User: The target is holo-ACP synthase from Pseudoclavibacter alba.

Target sequence: MDTAPANLAGIGVDTVELSRFAAVLDGTPRFLERVFAPGERGLSCRSLAARLAAREAAIKAIGGLDGLTLLDLEVVREPSGAPRFARGERLDAVLASRGIGALHLSLSHDGNQAIAFVVAEWAKS

Starting nanobody, numbered sequentially: DVQLQASGGGSVQAGGSLRLSCVASQNDLFLATMGWYRQVPGSQRERVALIGFGSTKYAGSVEGRFTISRDNAKNSIYLQMNNLKPEDSAVYYCRAIGDSDYWGQGTQVTVSS

A model of the two together, with the target as the first chain:
Amino acid sequence: MDTAPANLAGIGVDTVELSRFAAVLDGTPRFLERVFAPGERGLSCRSLAARLAAREAAIKAIGGLDGLTLLDLEVVREPSGAPRFARGERLDAVLASRGIGALHLSLSHDGNQAIAFVVAEWAKS
Amino acid sequence: DVQLQASGGGSVQAGGSLRLSCVASQNDLFLATMGWYRQVPGSQRERVALIGFGSTKYAGSVEGRFTISRDNAKNSIYLQMNNLKPEDSAVYYCRAIGDSDYWGQGTQVTVSS
């Protein structure tokens, strides 16, 4: 039985109910620009819900949002389709100030739910 | 362009209850993360409770006694504070985090023994 990884800084998980999220998008026109980075705003409702879940999970994993806005937690995709957080200057600075070196992200959908899982690792040395 | 107004503070004896309210000036402010913070003079502001899109988180010192909630129709969040203790005395601030960081003006809570 393995012990917890020595380099684990935090874990976060969160879900977003798709039908409720869709209602908020429809009823709150500026919600999109309040939460999502410009490059995300053209995505489908399903994709946006997962990215909101990613933000919520990241906040838990890194110990809060002080020094960041929600726009700083932009999700991008590798050519393979794998999601990750875009590493901009503000996010990098806050992660460094907290001793965090890496963020890992996984997204999934199941029925009316989007789910995100985030693992934060301490920076080495 | 966004204002948060906190209210509902006051004086109460230990064991009592208070309900704080925070009203947003913009109808698009039901944002992913809102919360309540408190500050005692000479100390740093501490996080009391957070409410995300569908989740809540509490400081250990208030868990089981305080409840954060949101009313989307009224652009408001609330903090129901039960079984208040003198240690809960502070200025309470609401906060919204979206495309920027928005803070309300504080409301004083005083709990006498």

All structures and binding outcomes here are computed predictions, and none is an experimental measurement.

Round 1 makes L31F, F53I and G98L in the nanobody. L31 rests against the target's R34, and G98 forms a backbone hydrogen bond with its L70. F53 sits among the target's V16, R20, F21, V24 and L52, its backbone bonding to R20 and E56. What happens?

Model: The predicted effect is strongly negative, with no reliable placement of the nanobody. Isoleucine may fill the F53 pocket poorly, or leucine may crowd position 98, but their effects cannot be separated.

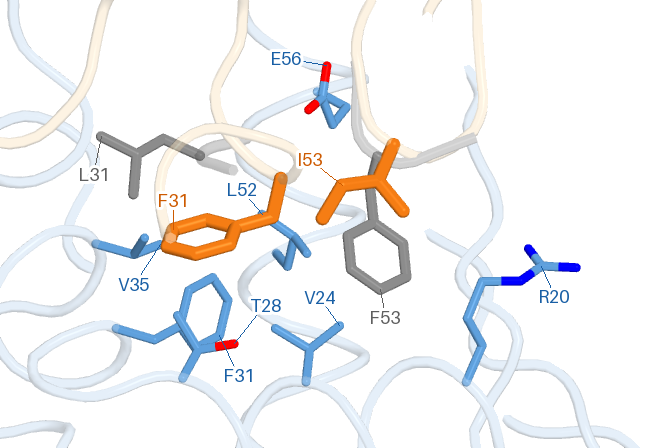
F53I and L31F near the target's R20, V24, F31 and L52, with old side chains gray, new ones orange and target residues blue. Only one of the repeated predictions is pictured each time, with dashes for its possible hydrogen bonds; the text counts only contacts that most of the models share.

User: Round 2 tries G52S, G98S and Y102H. G52 grazes the target's E56, G98 bonds to its L70 backbone, and Y102 hydrogen-bonds to its R34.

Model: This has a large negative predicted effect, and the binding arrangement becomes uncertain. Replacing two glycines could restrict the loops, while the shorter histidine might not reach R34.

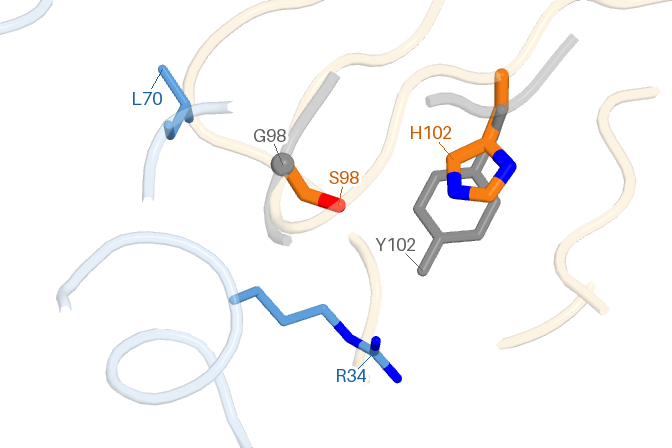
G98S and Y102H beside the target's R34 and L70.

User: Round 3 combines G52H and F53E in CDR2 with I97F in CDR3. G52 lies near the target's E56, F53 occupies its pocket, and I97 leans on its L65.

Model: The predicted effect is sharply negative, leaving no dependable pose. Glutamate would bring charge into a largely oily pocket, though either added ring could also clash.

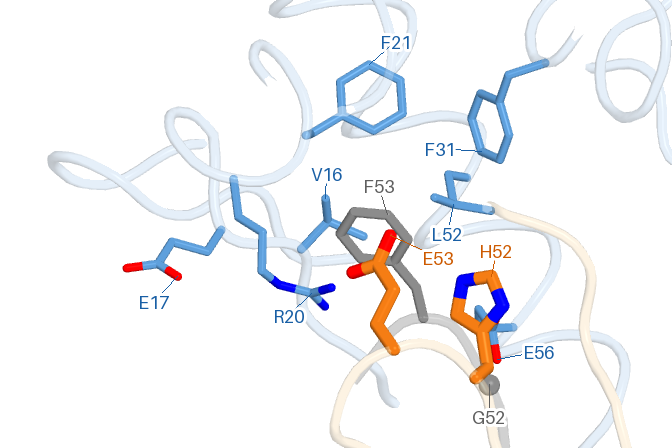
F53E and G52H overlaid on the earlier pose, with the target's R20, F21, L52 and E56.

User: What about T33V and I97D in round 4? T33 in CDR1 skims the target's E56, I59 and L70, while I97 contacts its L65.

Model: Together their predicted effect is very negative, and no convincing complex emerges. Aspartate seems the likelier cause, since it puts a charge against leucine, but it is not tested alone.

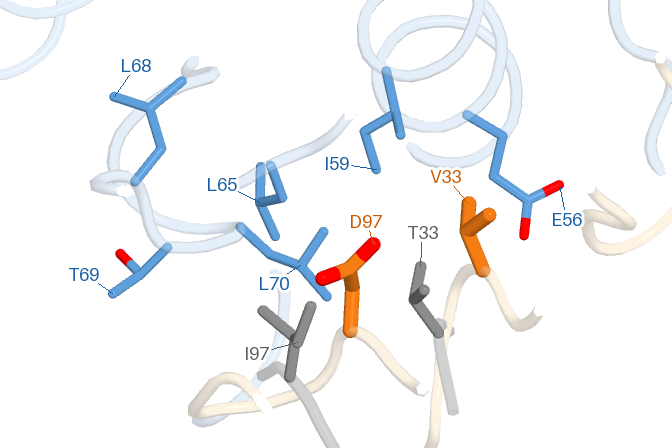
I97D and T33V near the target's I59, L65 and L70.

User: Round 5 pairs F53E with D99Q. F53 fills the pocket, and D99 touches the target's L71 and R34, holding that arginine by a salt bridge and a backbone hydrogen bond.

Model: The pose is unresolved and the predicted effect strongly negative. Losing the aromatic ring and the charge that complements R34 plausibly weakens two anchors at once.

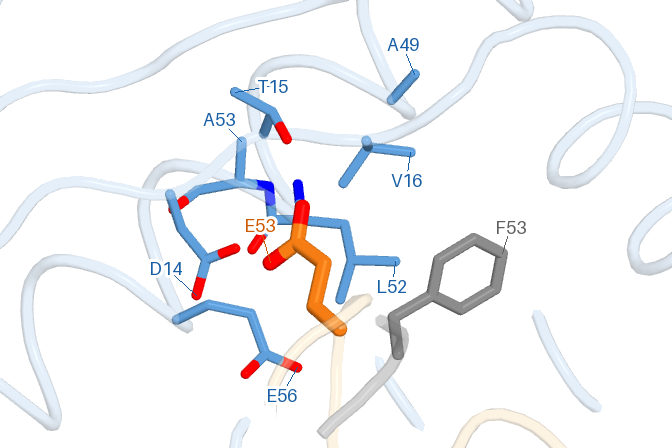
F53E overlaid on the earlier pose, with the target's V16, L52 and E56.

User: Round 6 brings F30Y, L31Q and G98V. F30 brushes the target's T28 and F31, the nanobody's L31 meets the target's R34, and G98 bonds to its L70.

Model: A large negative effect is predicted, without a trustworthy pose. Branched valine may obstruct the close backbone approach to L70, although the more polar CDR1 could contribute.

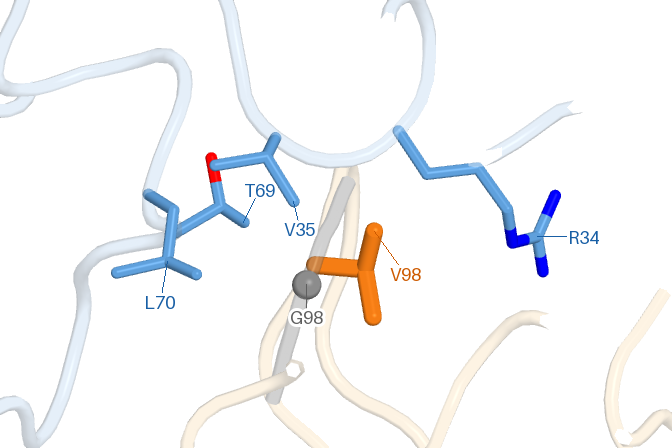
G98V beside the target's R34, T69 and L70.

User: Round 7 is G52P with R95V. G52 only just reaches the target's E56, and R95 in CDR3 forms a salt bridge with its D66.

Model: The predicted effect is heavily negative, and the nanobody finds no clear position. Valine cannot make that salt bridge, and proline may distort the loop carrying F53.

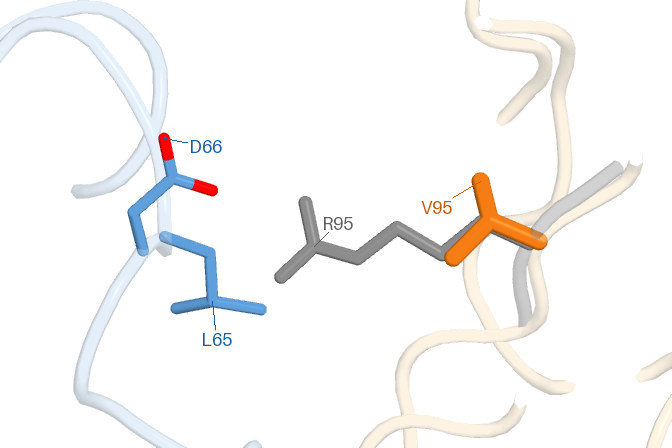
R95V overlaid on the earlier pose, with the target's L65 and D66.

User: Round 8 tests L29I in CDR1 and G54Q in CDR2. Neither original residue has a consistent contact with the target.

Model: The predicted effect is positive, so both mutations enter the running best. I29 now rests on the target's R34. Q54 lies along its V16 and E17 and hydrogen-bonds to the backbone of T15 and E17, while the nanobody's F53 gains contact with the target's F31. Glutamine's amide suits a strand's exposed backbone, which may explain the gain, though I29 could share the credit.

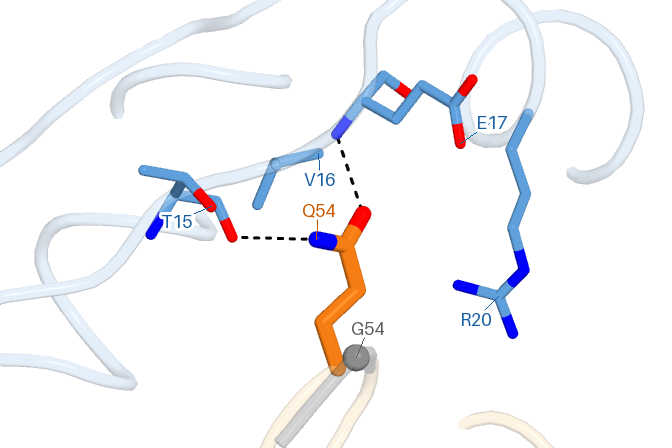
G54Q beside the target's T15, V16, E17 and R20.

User: Round 9 adds D28E and G52N to that design. D28 lies against the target's R30 and R34, with a salt bridge to R34, and G52 grazes its E56.

Model: Here the predicted effect is strongly negative, with no credible pose. Glutamate preserves the charge, so its extra length or crowding at position 52 may be responsible. Every replacement of G52 so far has fared badly, always alongside other mutations.

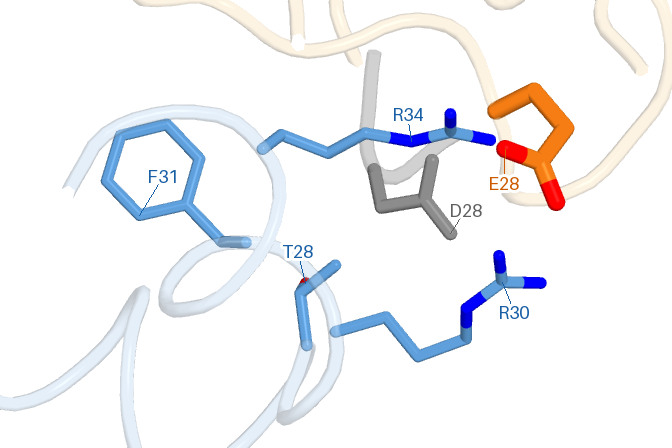
D28E overlaid on the earlier pose, with the target's R30, F31 and R34.

User: Round 10 makes T33L and I97L. T33 has only glancing contact with the target's E56, I59 and L70, and I97 sits against its L65.

Model: The pair has a positive predicted effect and joins the running best. L33 settles against the target's I59, and L97 reaches its T69 and L70 as well as L65, although the nanobody's F53 loses the target's F31. The leucines probably cover this hydrophobic patch more fully than threonine and isoleucine, which branch closer to the backbone.

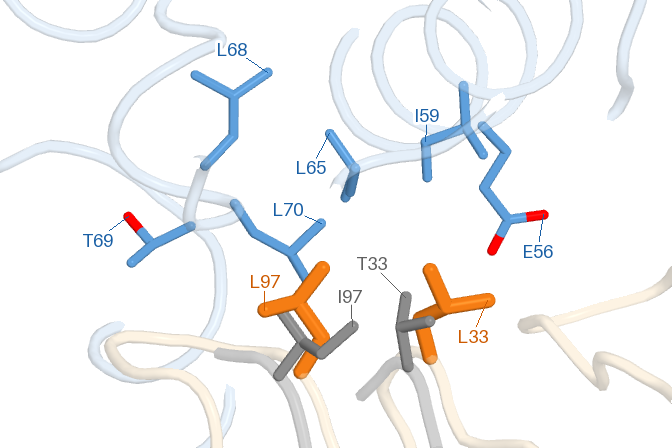
I97L and T33L among the target's I59, L65, T69 and L70.

User: Round 11 tries S55T, L97I and D99W. S55 hydrogen-bonds to the target's D14, L97 covers its L65, T69 and L70, and D99 engages its R34 and L71.

Model: The predicted effect is very negative, and the placement is unreliable. Isoleucine at 97 is compatible with the starting pose, so suspicion falls more on tryptophan, which adds bulk and removes the charge facing R34.

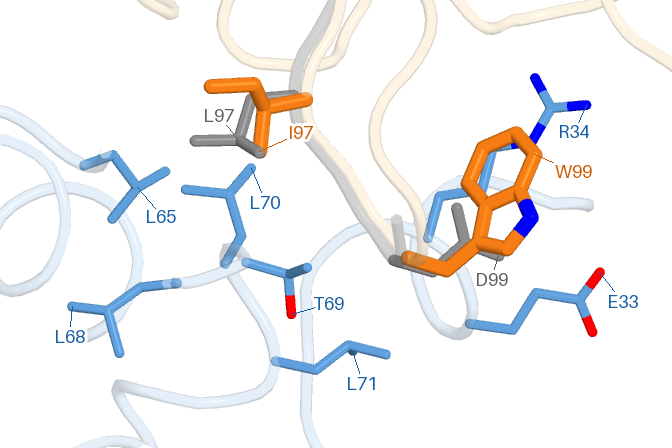
D99W and L97I near the target's R34, L65, L70 and L71.

User: Round 12 involves I29M, L33Y and R95K. I29 touches the target's R34, L33 touches its I59, and R95 pairs with its D66.

Model: A negative effect is predicted. K95 keeps the salt bridge, Y33 contacts the target's I59 and L65, and S55 gains a hydrogen bond to its E56. However, M29 merely brushes the target's T28, and D28 no longer lies snugly against R34. A looser fit around that arginine may outweigh the gains.

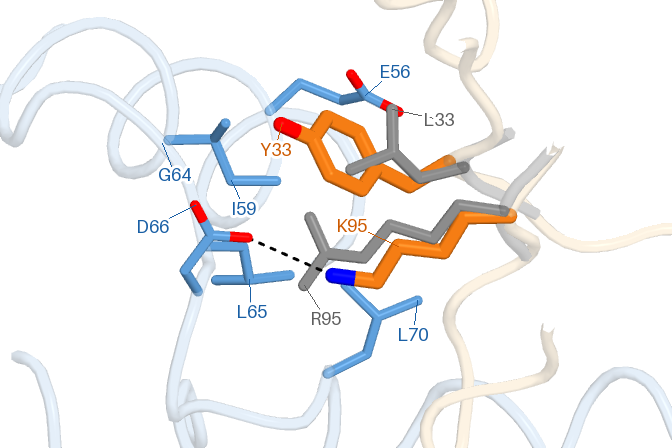
L33Y and R95K near the target's I59, L65 and D66.

User: Round 13 is D28S plus D99E. D28 makes salt bridges with the target's R30 and R34, while D99 pairs with R34 and touches its L71.

Model: Their predicted effect is large and negative. E99 retains the aspartate's contacts. S28 touches the target's F31 and hydrogen-bonds to its R34, but cannot form salt bridges. The missing charge at 28 is the most apparent explanation, though a cost from the longer E99 remains possible.

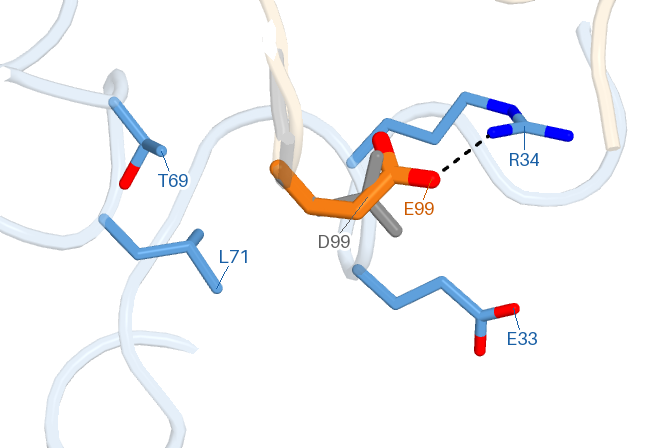
D99E beside the target's R34 and L71.

User: Round 14 introduces K57E, G98A and S100G. K57 in CDR2 has no lasting target contact, G98 bonds to the target's L70 backbone, and S100 skims its T69.

Model: The predicted effect is positive, and all three are carried into the running best. E57 forms a salt bridge with the target's K60, A98 keeps the L70 bond while touching R34, and G100 still skims T69. Elsewhere, Q26 gains a hydrogen bond to the target's R30 and L33 reaches its L65, while Y102 loses its bond to R34. The charge reversal plausibly helps by complementing K60, and alanine seems small enough for position 98, but neither is isolated.

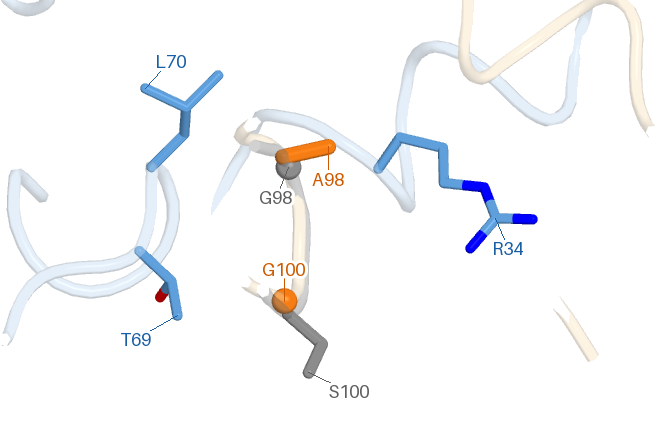
G98A and S100G beside the target's R34, T69 and L70.

User: Round 15 tests D28G and F53L. D28 pairs with the target's R30 and R34, and F53 sits among its V16, R20, F21, V24 and L52.

Model: For this pair the predicted effect is sharply negative. G28 only brushes the target's T28 and F31, and I29 loses R34. L53 keeps the target's R20, F21 and L52 but loses V16, V24 and the backbone bond to R20. Q54 picks up contact with R20, yet that apparently cannot offset the lost salt bridges and emptier pocket.

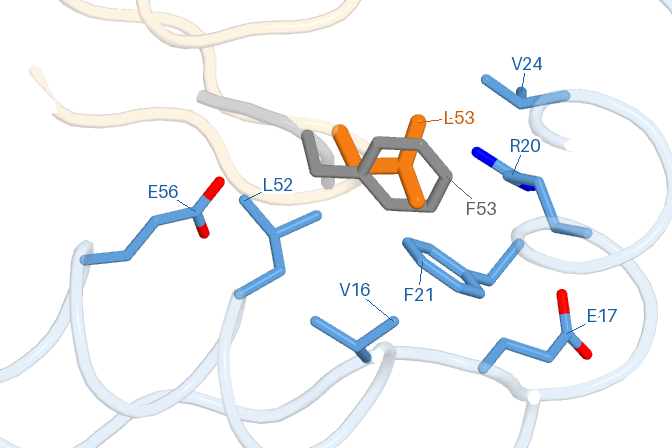
F53L among the target's V16, R20, F21, V24 and L52.

User: Round 16 makes Q54L and S55F. Q54 hydrogen-bonds to the target's T15 and E17 and lies along its V16, while S55 now lightly touches its D14, E56 and K60.

Model: The predicted effect comes out negative. L54 contacts the target's V16, E17 and R20, and F55 rests on its E56 and K60. Q54's hydrogen bonds disappear, as does Q26's bond to R30. Hydrophobic bulk is probably a poor exchange on this polar surface.

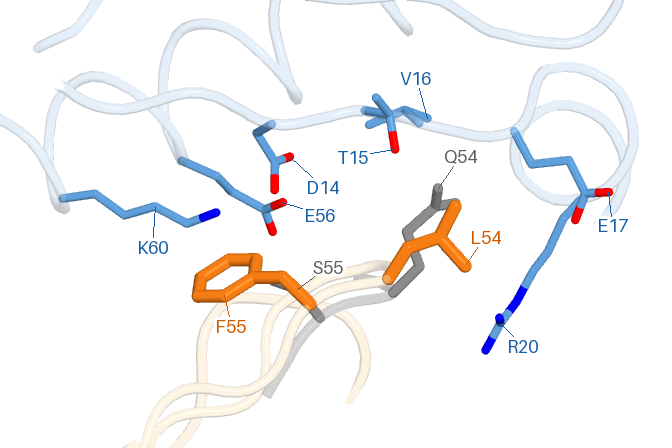
Q54L and S55F near the target's T15, E17, E56 and K60.

User: Round 17 combines N27S, F53H and D99M. N27 in CDR1 grazes the target's T28, F53 fills the pocket, and D99 pairs with its R34.

Model: The predicted effect is strongly negative, with no well-defined pose. Histidine is smaller and more polar than phenylalanine, and methionine is uncharged, so both anchors may suffer.

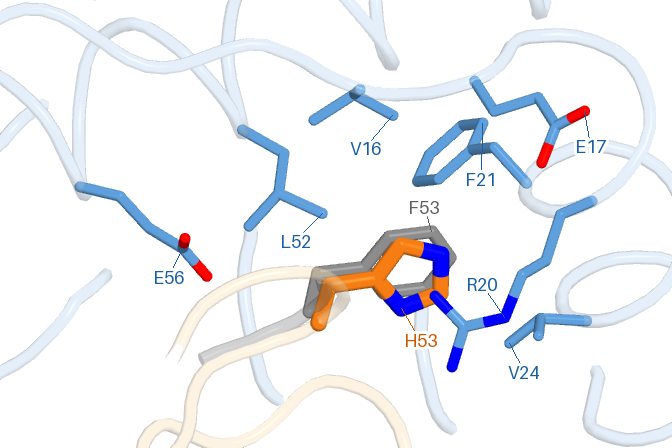
F53H overlaid on the earlier pose, with the target's F21, V24 and L52.

User: Round 18 tries F53Y and R95Q. F53 occupies the pocket around the target's F21, and R95 touches its L65 and pairs with its D66.

Model: These give a large negative predicted effect. Y53 keeps the pocket contacts and hydrogen-bonds to the target's F21 backbone, but loses the backbone bond to R20. Q95 makes no consistent contact, and Q26 loses the target's R30. Losing the D66 salt bridge is a likely cause, although burying tyrosine's hydroxyl may also cost something.

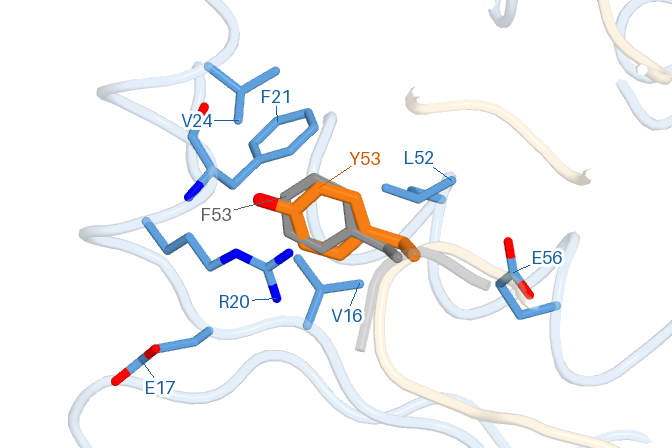
F53Y among the target's R20, F21, V24 and L52.

User: Which design is best overall?

Model: The round 14 design, carrying L29I, T33L, G54Q, K57E, I97L, G98A and S100G. Its predicted binding is far better than the start's, and its modelled interface is confident.

Final sequence: DVQLQASGGGSVQAGGSLRLSCVASQNDIFLALMGWYRQVPGSQRERVALIGFQSTEYAGSVEGRFTISRDNAKNSIYLQMNNLKPEDSAVYYCRALADGDYWGQGTQVTVSS

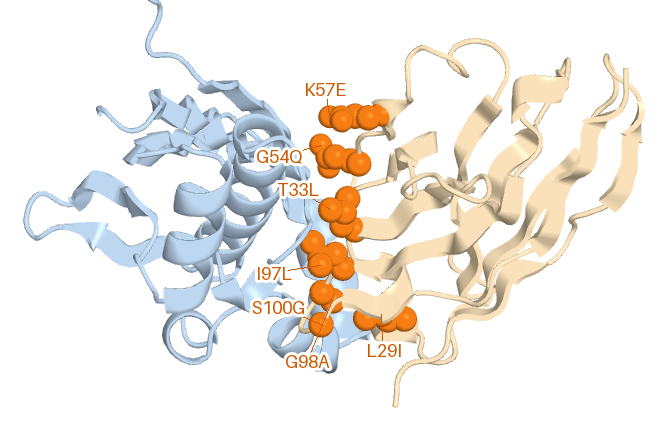
The final complex, with the target pale blue, the nanobody pale orange and side chains that differ from the start as orange spheres.

User: What does this target want from a binder?

Model: The predictions favor phenylalanine at nanobody position 53, in the pocket of the target's V16, R20, F21, V24 and L52, and leucines at 33 and 97 on the patch around its L65. They favor complementary charges: the nanobody's D28 and D99 for the target's R34, D28 also for R30, R95 for D66, and E57 for K60. Glutamine at 54 suits the target's backbone at T15 and E17, isoleucine at 29 supports contact with R34, and alanine at 98 preserves the backbone bond to L70.

Since the mutations come in groups, each preference is an inference. The predictions argue against replacing G52 or F53, putting anything larger than alanine at 98, placing a charge at 97, adding hydrophobic bulk at 54 and 55, or removing the charges at 28, 95 and 99.